Side-chain edits in a minibinder against Dacet_2411

A cysteine lies in the middle of the binding site on the bacterial UPF0102 protein Dacet_2411, on a helix that it shares with several lysines. On one side is the target's largely nonpolar N-terminal segment, and on the other is the edge of a β-strand. Every structure and binding outcome described here is predicted by computation, and none is measured.

The target has the sequence: MRLLFGKKGEKKAACFLEKQGYAIVEMNYRCKFGEIDIIAEKNGVLIFVEVKTRSTDKFGLGYESVTLSKQQKLFKTAQHYMVENGEMPAQFDVISIDGDTLTHIPNAFSG

The starting design, a minibinder of 86 residues, is: SIDENGNTTIEEPPEEKYFDIISDLEEEYVRTMEEAKKGGNKEELERKAEEIRQELIKLILSLLKEYSEDPSFVRVLRKILADALQ

In silico complex, binder last:
Amino acid sequence: MRLLFGKKGEKKAACFLEKQGYAIVEMNYRCKFGEIDIIAEKNGVLIFVEVKTRSTDKFGLGYESVTLSKQQKLFKTAQHYMVENGEMPAQFDVISIDGDTLTHIPNAFSG
Amino acid sequence: SIDENGNTTIEEPPEEKYFDIISDLEEEYVRTMEEAKKGGNKEELERKAEEIRQELIKLILSLLKEYSEDPSFVRVLRKILADALQ
Repeated sequence: MRLLFGKKGEKKAACFLEKQGYAIVEMNYRCKFGEIDIIAEKNGVLIFVEVKTRSTDKFGLGYESVTLSKQQKLFKTAQHYMVENGEMPAQFDVISIDGDTLTHIPNAFSG
Repeated sequence: SIDENGNTTIEEPPEEKYFDIISDLEEEYVRTMEEAKKGGNKEELERKAEEIRQELIKLILSLLKEYSEDPSFVRVLRKILADALQ
């Protein structure tokens, strides 16, 4: 048994995306530049999704923004995926899960 | 609901708490198999891991039956089941 859903919350995120009409293309994609939690597609657009579980730590973040360094790694990883699988319009989304609340932030950053 | 920036916020449907239970079983399976590789009690630990895998399969099958009219839930469950059967 492999863990296709590597992070807690990724099953919930995938289910949410399915309900919103996205097709799940790949989970836990990994290459030499980094990893992407979920790759989905809707209406001819690839959606590269970062899943974040809201921390209760002292920084008090509502949903934590993705650092610039992480954004650059995600961009390189997405480019590598598209070299291997075909270029198409793409965007980067965040799904934030905080207890029983899921927030989907489309087009959360751009490379 | 959708806010002014296009962000969607929802409350988790109650049945999605089963994903937490499934994840806990998966983690226990992996942890048990990793311990088996250390050598001590290997046969007993592999049998325990197989029992966990069978409980996981049984749970998923029952959920597929109970929630058969929820296609998104079913599609995610089927992916998890396919992994557990390997």

The binder lays its first and third helices against the target helix around C15, and its second strand pairs with the target strand from L102 to H104. Each trial alters the working design, meaning the best design so far, and is compared with it. Edits are carried forward only when they improve on it.

The first trial is L56F, in the binder's second helix, where the leucine rests against target M1. Owing to this edit, the complex is predicted to weaken. The phenylalanine finds no lasting contact with the target, and its large, rigid ring may fit poorly in a space suited to leucine.

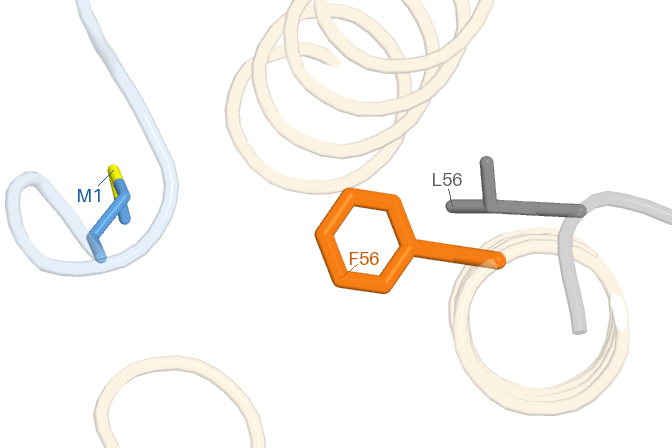
L56F beside target M1, with the old side chain in gray, the new one in orange and the target in blue. Each close-up shows one of several predicted models, with close polar atoms joined by dashes; some don't hold up in repeat predictions, and the text doesn't count them.

L56I replaces the same leucine, next to target M1, with its β-branched isomer. The likely effect is that binding gets neither stronger nor weaker, so leucine stays. The isoleucine has no steady partner on the target, while binder R53 now reaches M1 and binder E12 meets target L102. A direct contact from position 56 appears dispensable.

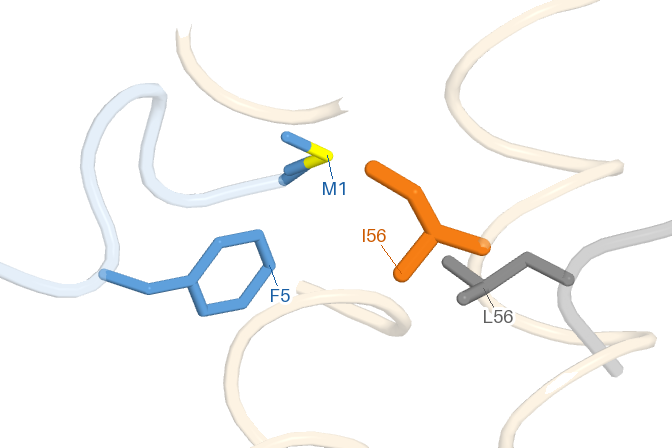
L56I with target M1 and F5.

S72A edits the third helix, where the serine lies against target E18 and K19 and hydrogen bonds to the K19 backbone. In this variant, the modelled bond with the target is stronger, and S72A joins the working design. Alanine still touches both residues, although the hydrogen bond is gone, as is a salt bridge from binder K17 to target D100. Alanine favors a helix more than serine does and has no hydroxyl to strip of water, which may outweigh those losses.

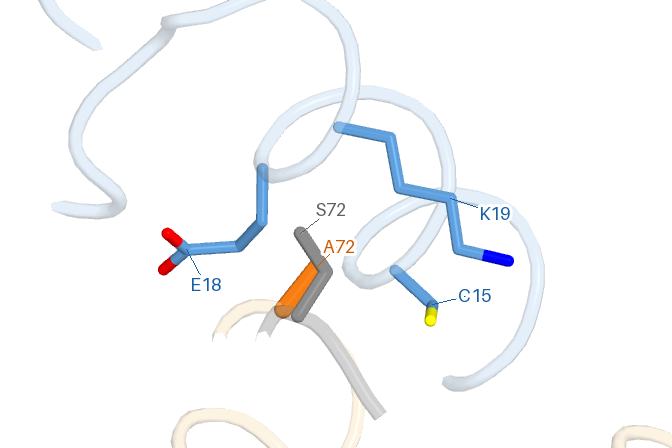
S72A with target C15, E18 and K19.

I10K changes a residue of the second strand that leans on target F16 and L102 and shares a backbone hydrogen bond with L102. As far as predicted binding goes, the edit is detrimental. The lysine keeps no regular contact, and binder N7 and T8 also lose their hold on target I105, F16 and H104. A charge is probably unwelcome on this nonpolar patch, and the neighboring stretch of strand seems to loosen with it.

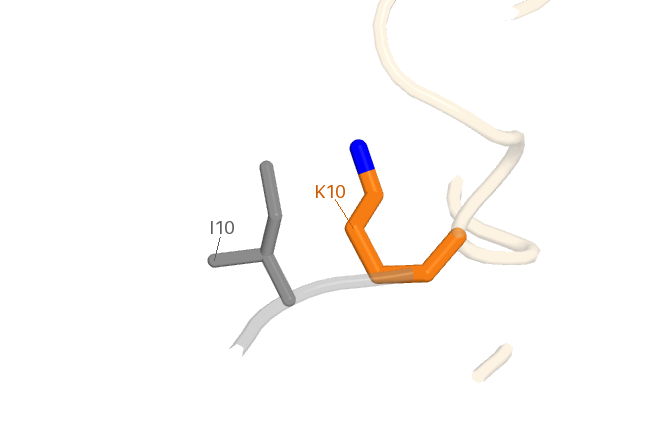
I10K, with the old binder laid onto the new pose and no target residue near enough to draw.

V76E puts a carboxylate in the third helix, where the valine nestles against target A14 and C15. Computed against the working design, the outcome is strongly negative for binding. The variant cannot be placed on the target with confidence, so there are no new contacts to read. The likely cause is the cost of burying a charge against small nonpolar side chains.

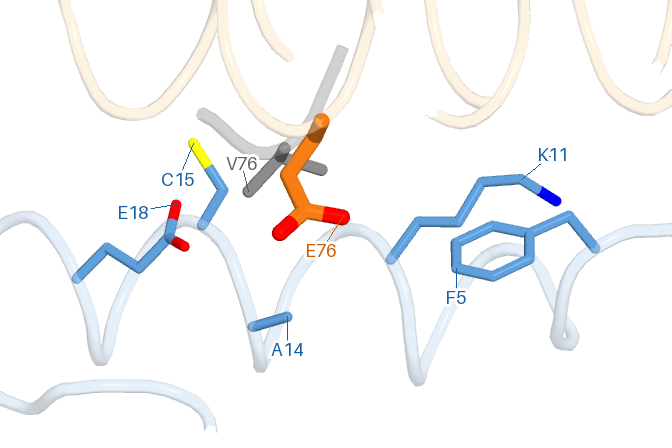
V76E with target F5, K11, A14, C15 and E18.

E26I replaces a glutamate in the first helix that forms a salt bridge with target K11. On evaluation, this binder is expected to bind far more weakly than the working design. No reliable arrangement of the complex emerges. Isoleucine cannot pair with the lysine's charge, which may leave that charge uncompensated within the interface.

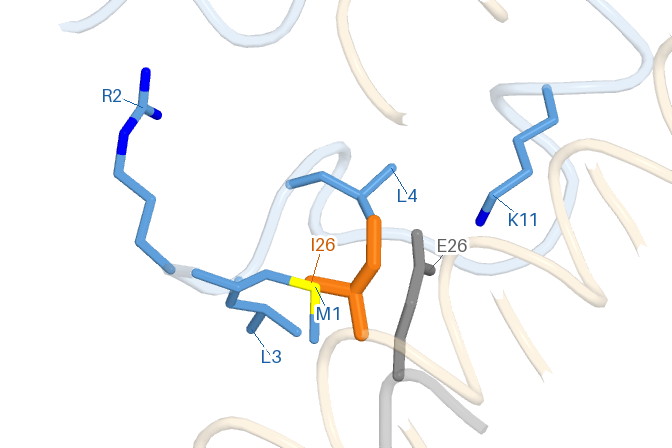
E26I laid onto the earlier design's pose, with target M1, R2, L3, L4 and K11.

L56V puts a smaller side chain in place of the leucine that touches target M1. With this edit, the modelled complex holds about as well as before, and leucine is retained. Valine makes no persistent target contact. Since phenylalanine, isoleucine and valine all give up M1, the penalty seen with phenylalanine more plausibly comes from its bulk.

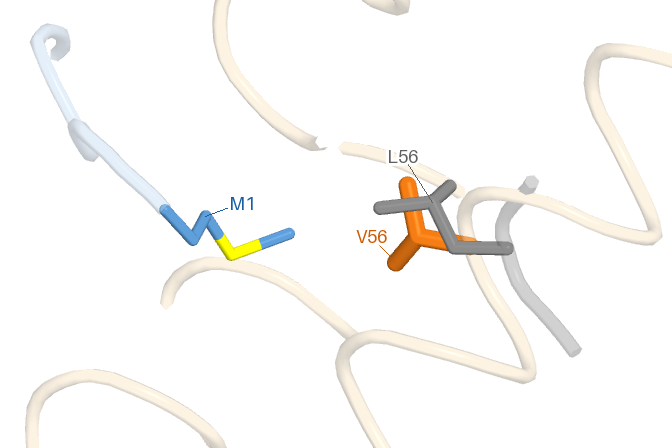
L56V beside target M1.

L56P/D70P introduces two prolines, one at the helical leucine beside target M1 and one at a loop aspartate that grazes target K19. The likely effect is that binding gets much weaker. The binder shifts: its P56, I22 and E26 now engage target F5, its D20 pairs with target K8, and its N7 and T8 lose contacts along the strand pairing. Proline lacks the amide hydrogen that a helix needs, so a distorted second helix is plausible, but the two edits cannot be separated.

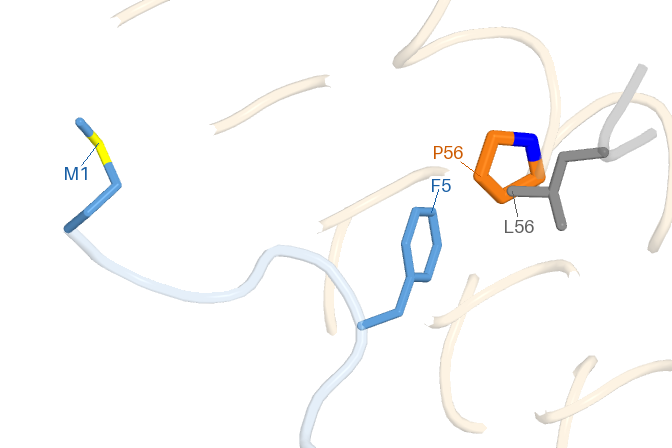
The L56P edit of L56P/D70P, with target M1 and F5.

T8Y enlarges a strand residue that touches target F16 and shares a backbone hydrogen bond with target H104. In this variant, the predicted bond with the target is weaker than in the working design. The backbone hydrogen bond survives and binder E26 gains a contact with target M1, but the tyrosine does not settle on F16. Threonine's compact, β-branched shape may fit this spot better.

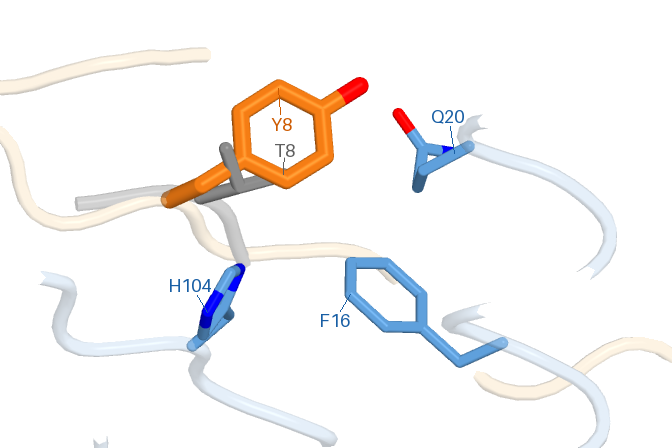
T8Y with target F16, Q20 and H104.

E26Y offers an aromatic ring with a hydroxyl in place of the glutamate paired with target K11. For computed binding, the edit is severely detrimental, and the binder has no dependable position on the target. A neutral group that can hydrogen bond is apparently no substitute for the carboxylate.

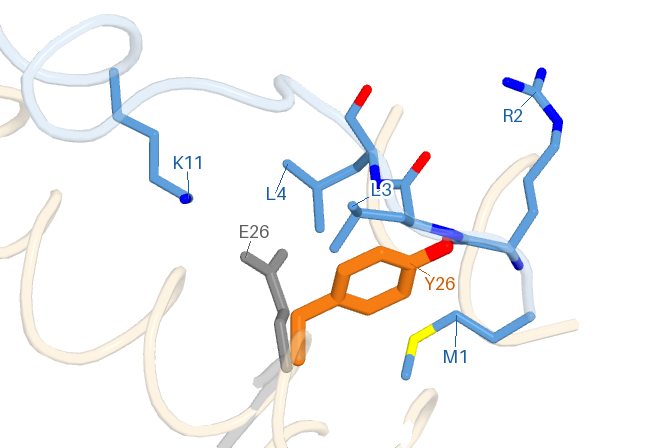
E26Y laid onto the earlier design's pose, with target M1, R2, L3, L4 and K11.

E26L exchanges the same partner of target K11 for leucine. Computed against the working design, the result is sharply negative for binding, again without a trustworthy model of the complex. Leucine is comfortable in helices, so helix preference is unlikely to explain the pattern. Three replacements of different shapes all remove the negative charge, which points to the salt bridge as the feature that matters.

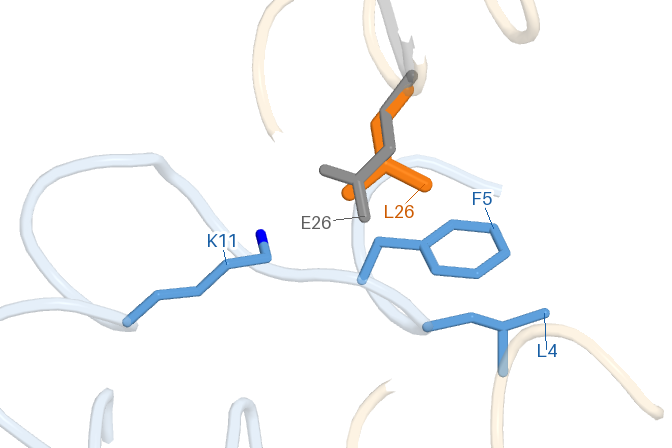
E26L with target L4, F5 and K11.

F19W/R53I alters a phenylalanine in the first helix that lies across target K11, K12 and C15, and an arginine in the second helix that touches target M1. This binder is predicted to bind far more weakly than the working design. Tryptophan keeps the same neighbors, isoleucine meets target R2 and L4, and binder Y29 also reaches R2. However, binder D20 loses its salt bridge to target K12, and binder I10 and V30 part from target L102 and L3, respectively. The larger ring may wedge the surfaces apart, though either edit could be responsible.

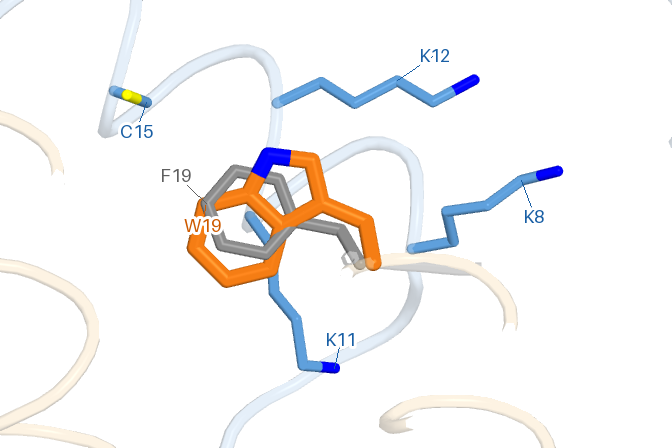
The F19W edit of F19W/R53I, with target K8, K11, K12 and C15.

L56I/K79M combines an edit at the leucine beside target M1 with one at a lysine in the third helix that rests on target I24. Owing to the pair, the complex is predicted to strengthen, and both edits are carried forward. Here I56 touches M1, M79 spans target F5 and I24, and binder D83 gains contact with target R2, including a hydrogen bond to its backbone. Because L56I alone is neutral in the starting design, methionine is the likelier contributor, presumably because it offers these nonpolar residues a long, flexible chain without a charge.

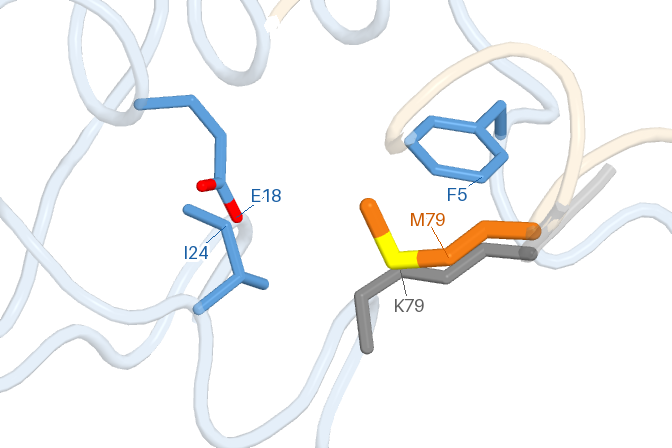
The K79M edit of L56I/K79M, with target F5, E18 and I24.

K58N changes a lysine in the second helix that has no steady contact with the target. The expected effect is that binding stays about the same, and the edit is not kept. Asparagine also stays clear of the target, which probably explains the indifference.

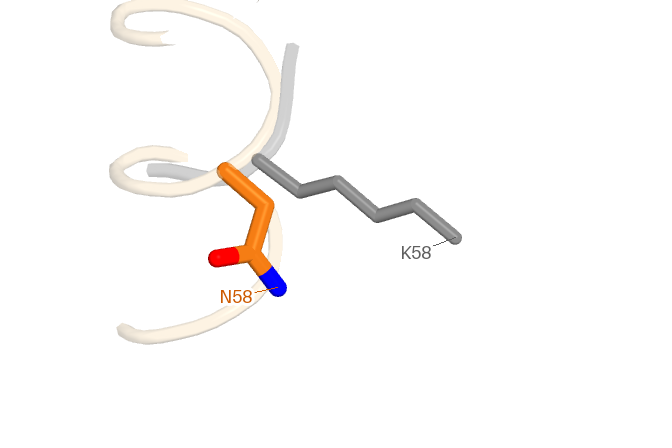
K58N, with no target residue near enough to draw.

A84Y places a large ring near the end of the third helix, where the alanine only brushes target M1. In this variant, the computed bond with the target is stronger, and A84Y enters the working design. The tyrosine makes just a glancing contact with target L3. Binder M79 gains target L4, while binder I22 loses target K11 and binder R53 and I56 lose M1. The target's N-terminal segment may be settling differently, but the contacts do not clearly explain the gain.

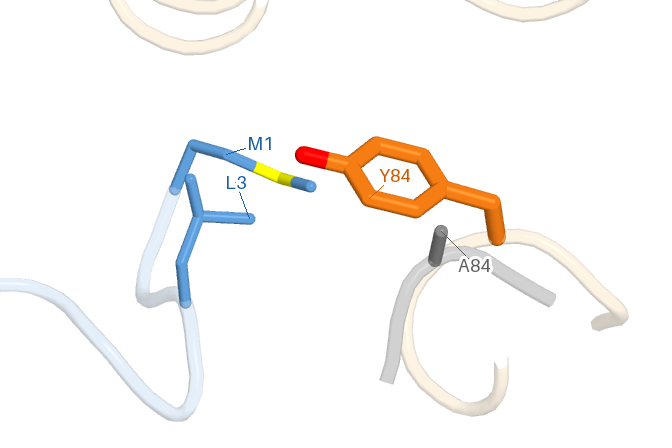
A84Y with target M1 and L3.

E16F replaces a glutamate in the first helix that touches target C15 and forms a salt bridge with target K19. As far as predicted binding goes, the edit is beneficial, and it is kept. The ring lies against target K12, C15 and K19, and binder D70 takes up a salt bridge with K19, although binder I10 loses its side-chain contact with target L102. The cysteine and the hydrocarbon stems of the lysines probably make a good seat for a ring. Giving up a salt bridge may be affordable when another acid can take over.

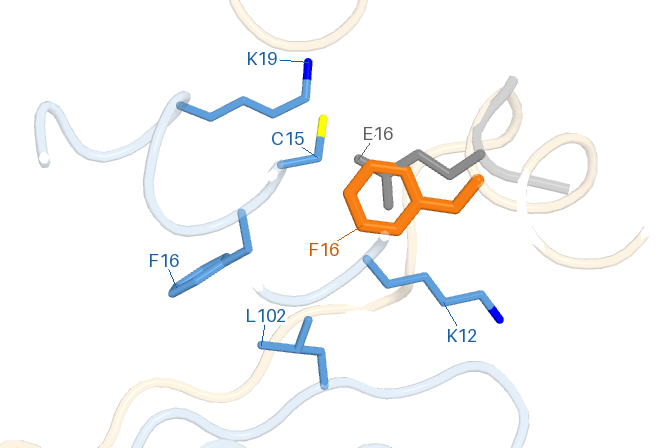
Binder edit E16F with target K12, C15, F16, K19 and L102.

T9V swaps a hydroxyl for a methyl group on a strand residue that hydrogen bonds to target T103. Computed against the working design, the outcome is flat for binding, so threonine remains. Valine rests against T103, and binder I10 regains target L102. The two side chains have similar shapes, and the added packing may offset the lost hydrogen bond.

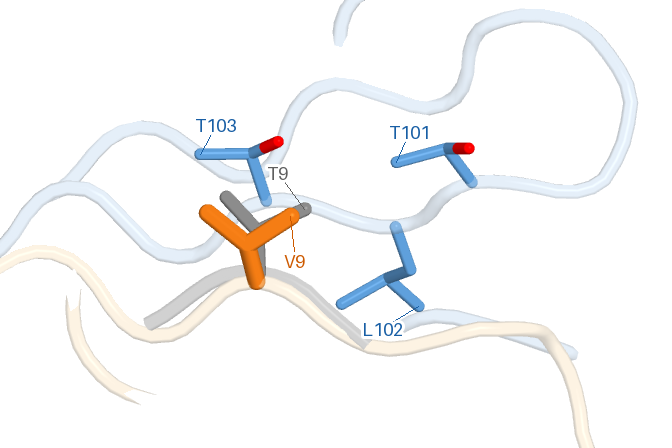
T9V with target T101, L102 and T103.

E12R/F16T changes two binder residues. The loop glutamate forms a salt bridge with target K12 and a backbone hydrogen bond with target D100, while the phenylalanine covers target K12, C15 and K19. On evaluation, this binder is predicted to bind much more weakly than the working design. Arginine keeps the backbone bond and adds a salt bridge to D100, but the one to K12 is lost, and threonine reaches only K12. Uncovering C15 and placing a positive charge near K12 could both be costly, and their shares cannot be told apart.

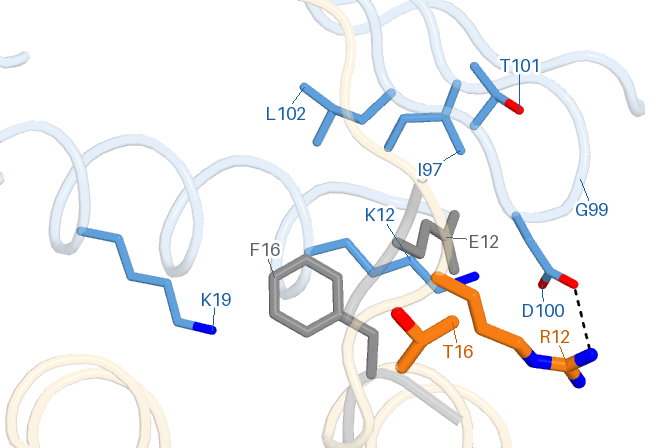
E12R/F16T with nearby target residues, including K12, K19, D100 and L102.

The best design overall carries E16F/L56I/S72A/K79M/A84Y. It is predicted to bind far better than the starting design, and its interface is modelled with confidence.

Its sequence is: SIDENGNTTIEEPPEFKYFDIISDLEEEYVRTMEEAKKGGNKEELERKAEEIRQEIIKLILSLLKEYSEDPAFVRVLRMILADYLQ

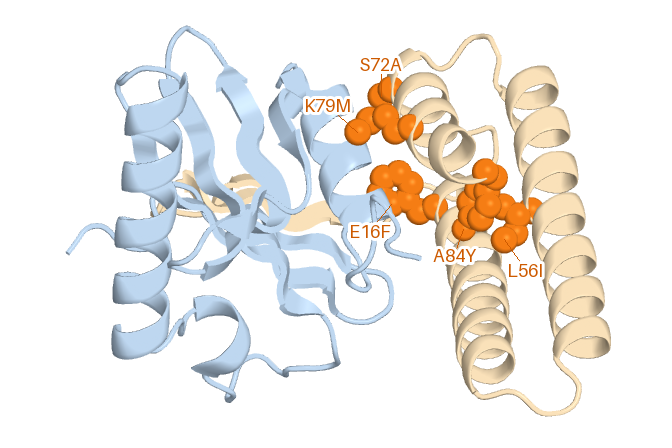
The whole final complex, with the target in pale blue, the binder in pale orange and the side chains that differ from the start as orange spheres.

Against this target, the predictions favor a nonpolar cover over C15 and its surroundings, supplied by phenylalanines at binder positions 16, 19 and 73 and a valine at 76, with a small alanine at 72 against target E18 and K19. Around this center, they favor acids that meet the target's lysines. The evidence is strongest for binder E26 with target K11, while binder E12 and D20 pair with target K12, and binder E15 and D70 with target K19. On one flank, the preferred designs keep a paired strand with β-branched residues at binder positions 8 to 10. On the other, they have methionine at 79 against target L4, F5, I24 and M27, and tyrosine at 84 for less evident reasons.

The predictions tolerate valine at binder position 9, isoleucine or valine at 56, and asparagine at 58. They disfavor removing the acid at 26, putting a charge on the nonpolar contacts at 10 or 76, and placing an aromatic ring at 8 or 56. They also weigh heavily against L56P/D70P, F19W/R53I and E12R/F16T, each judged only as a pair.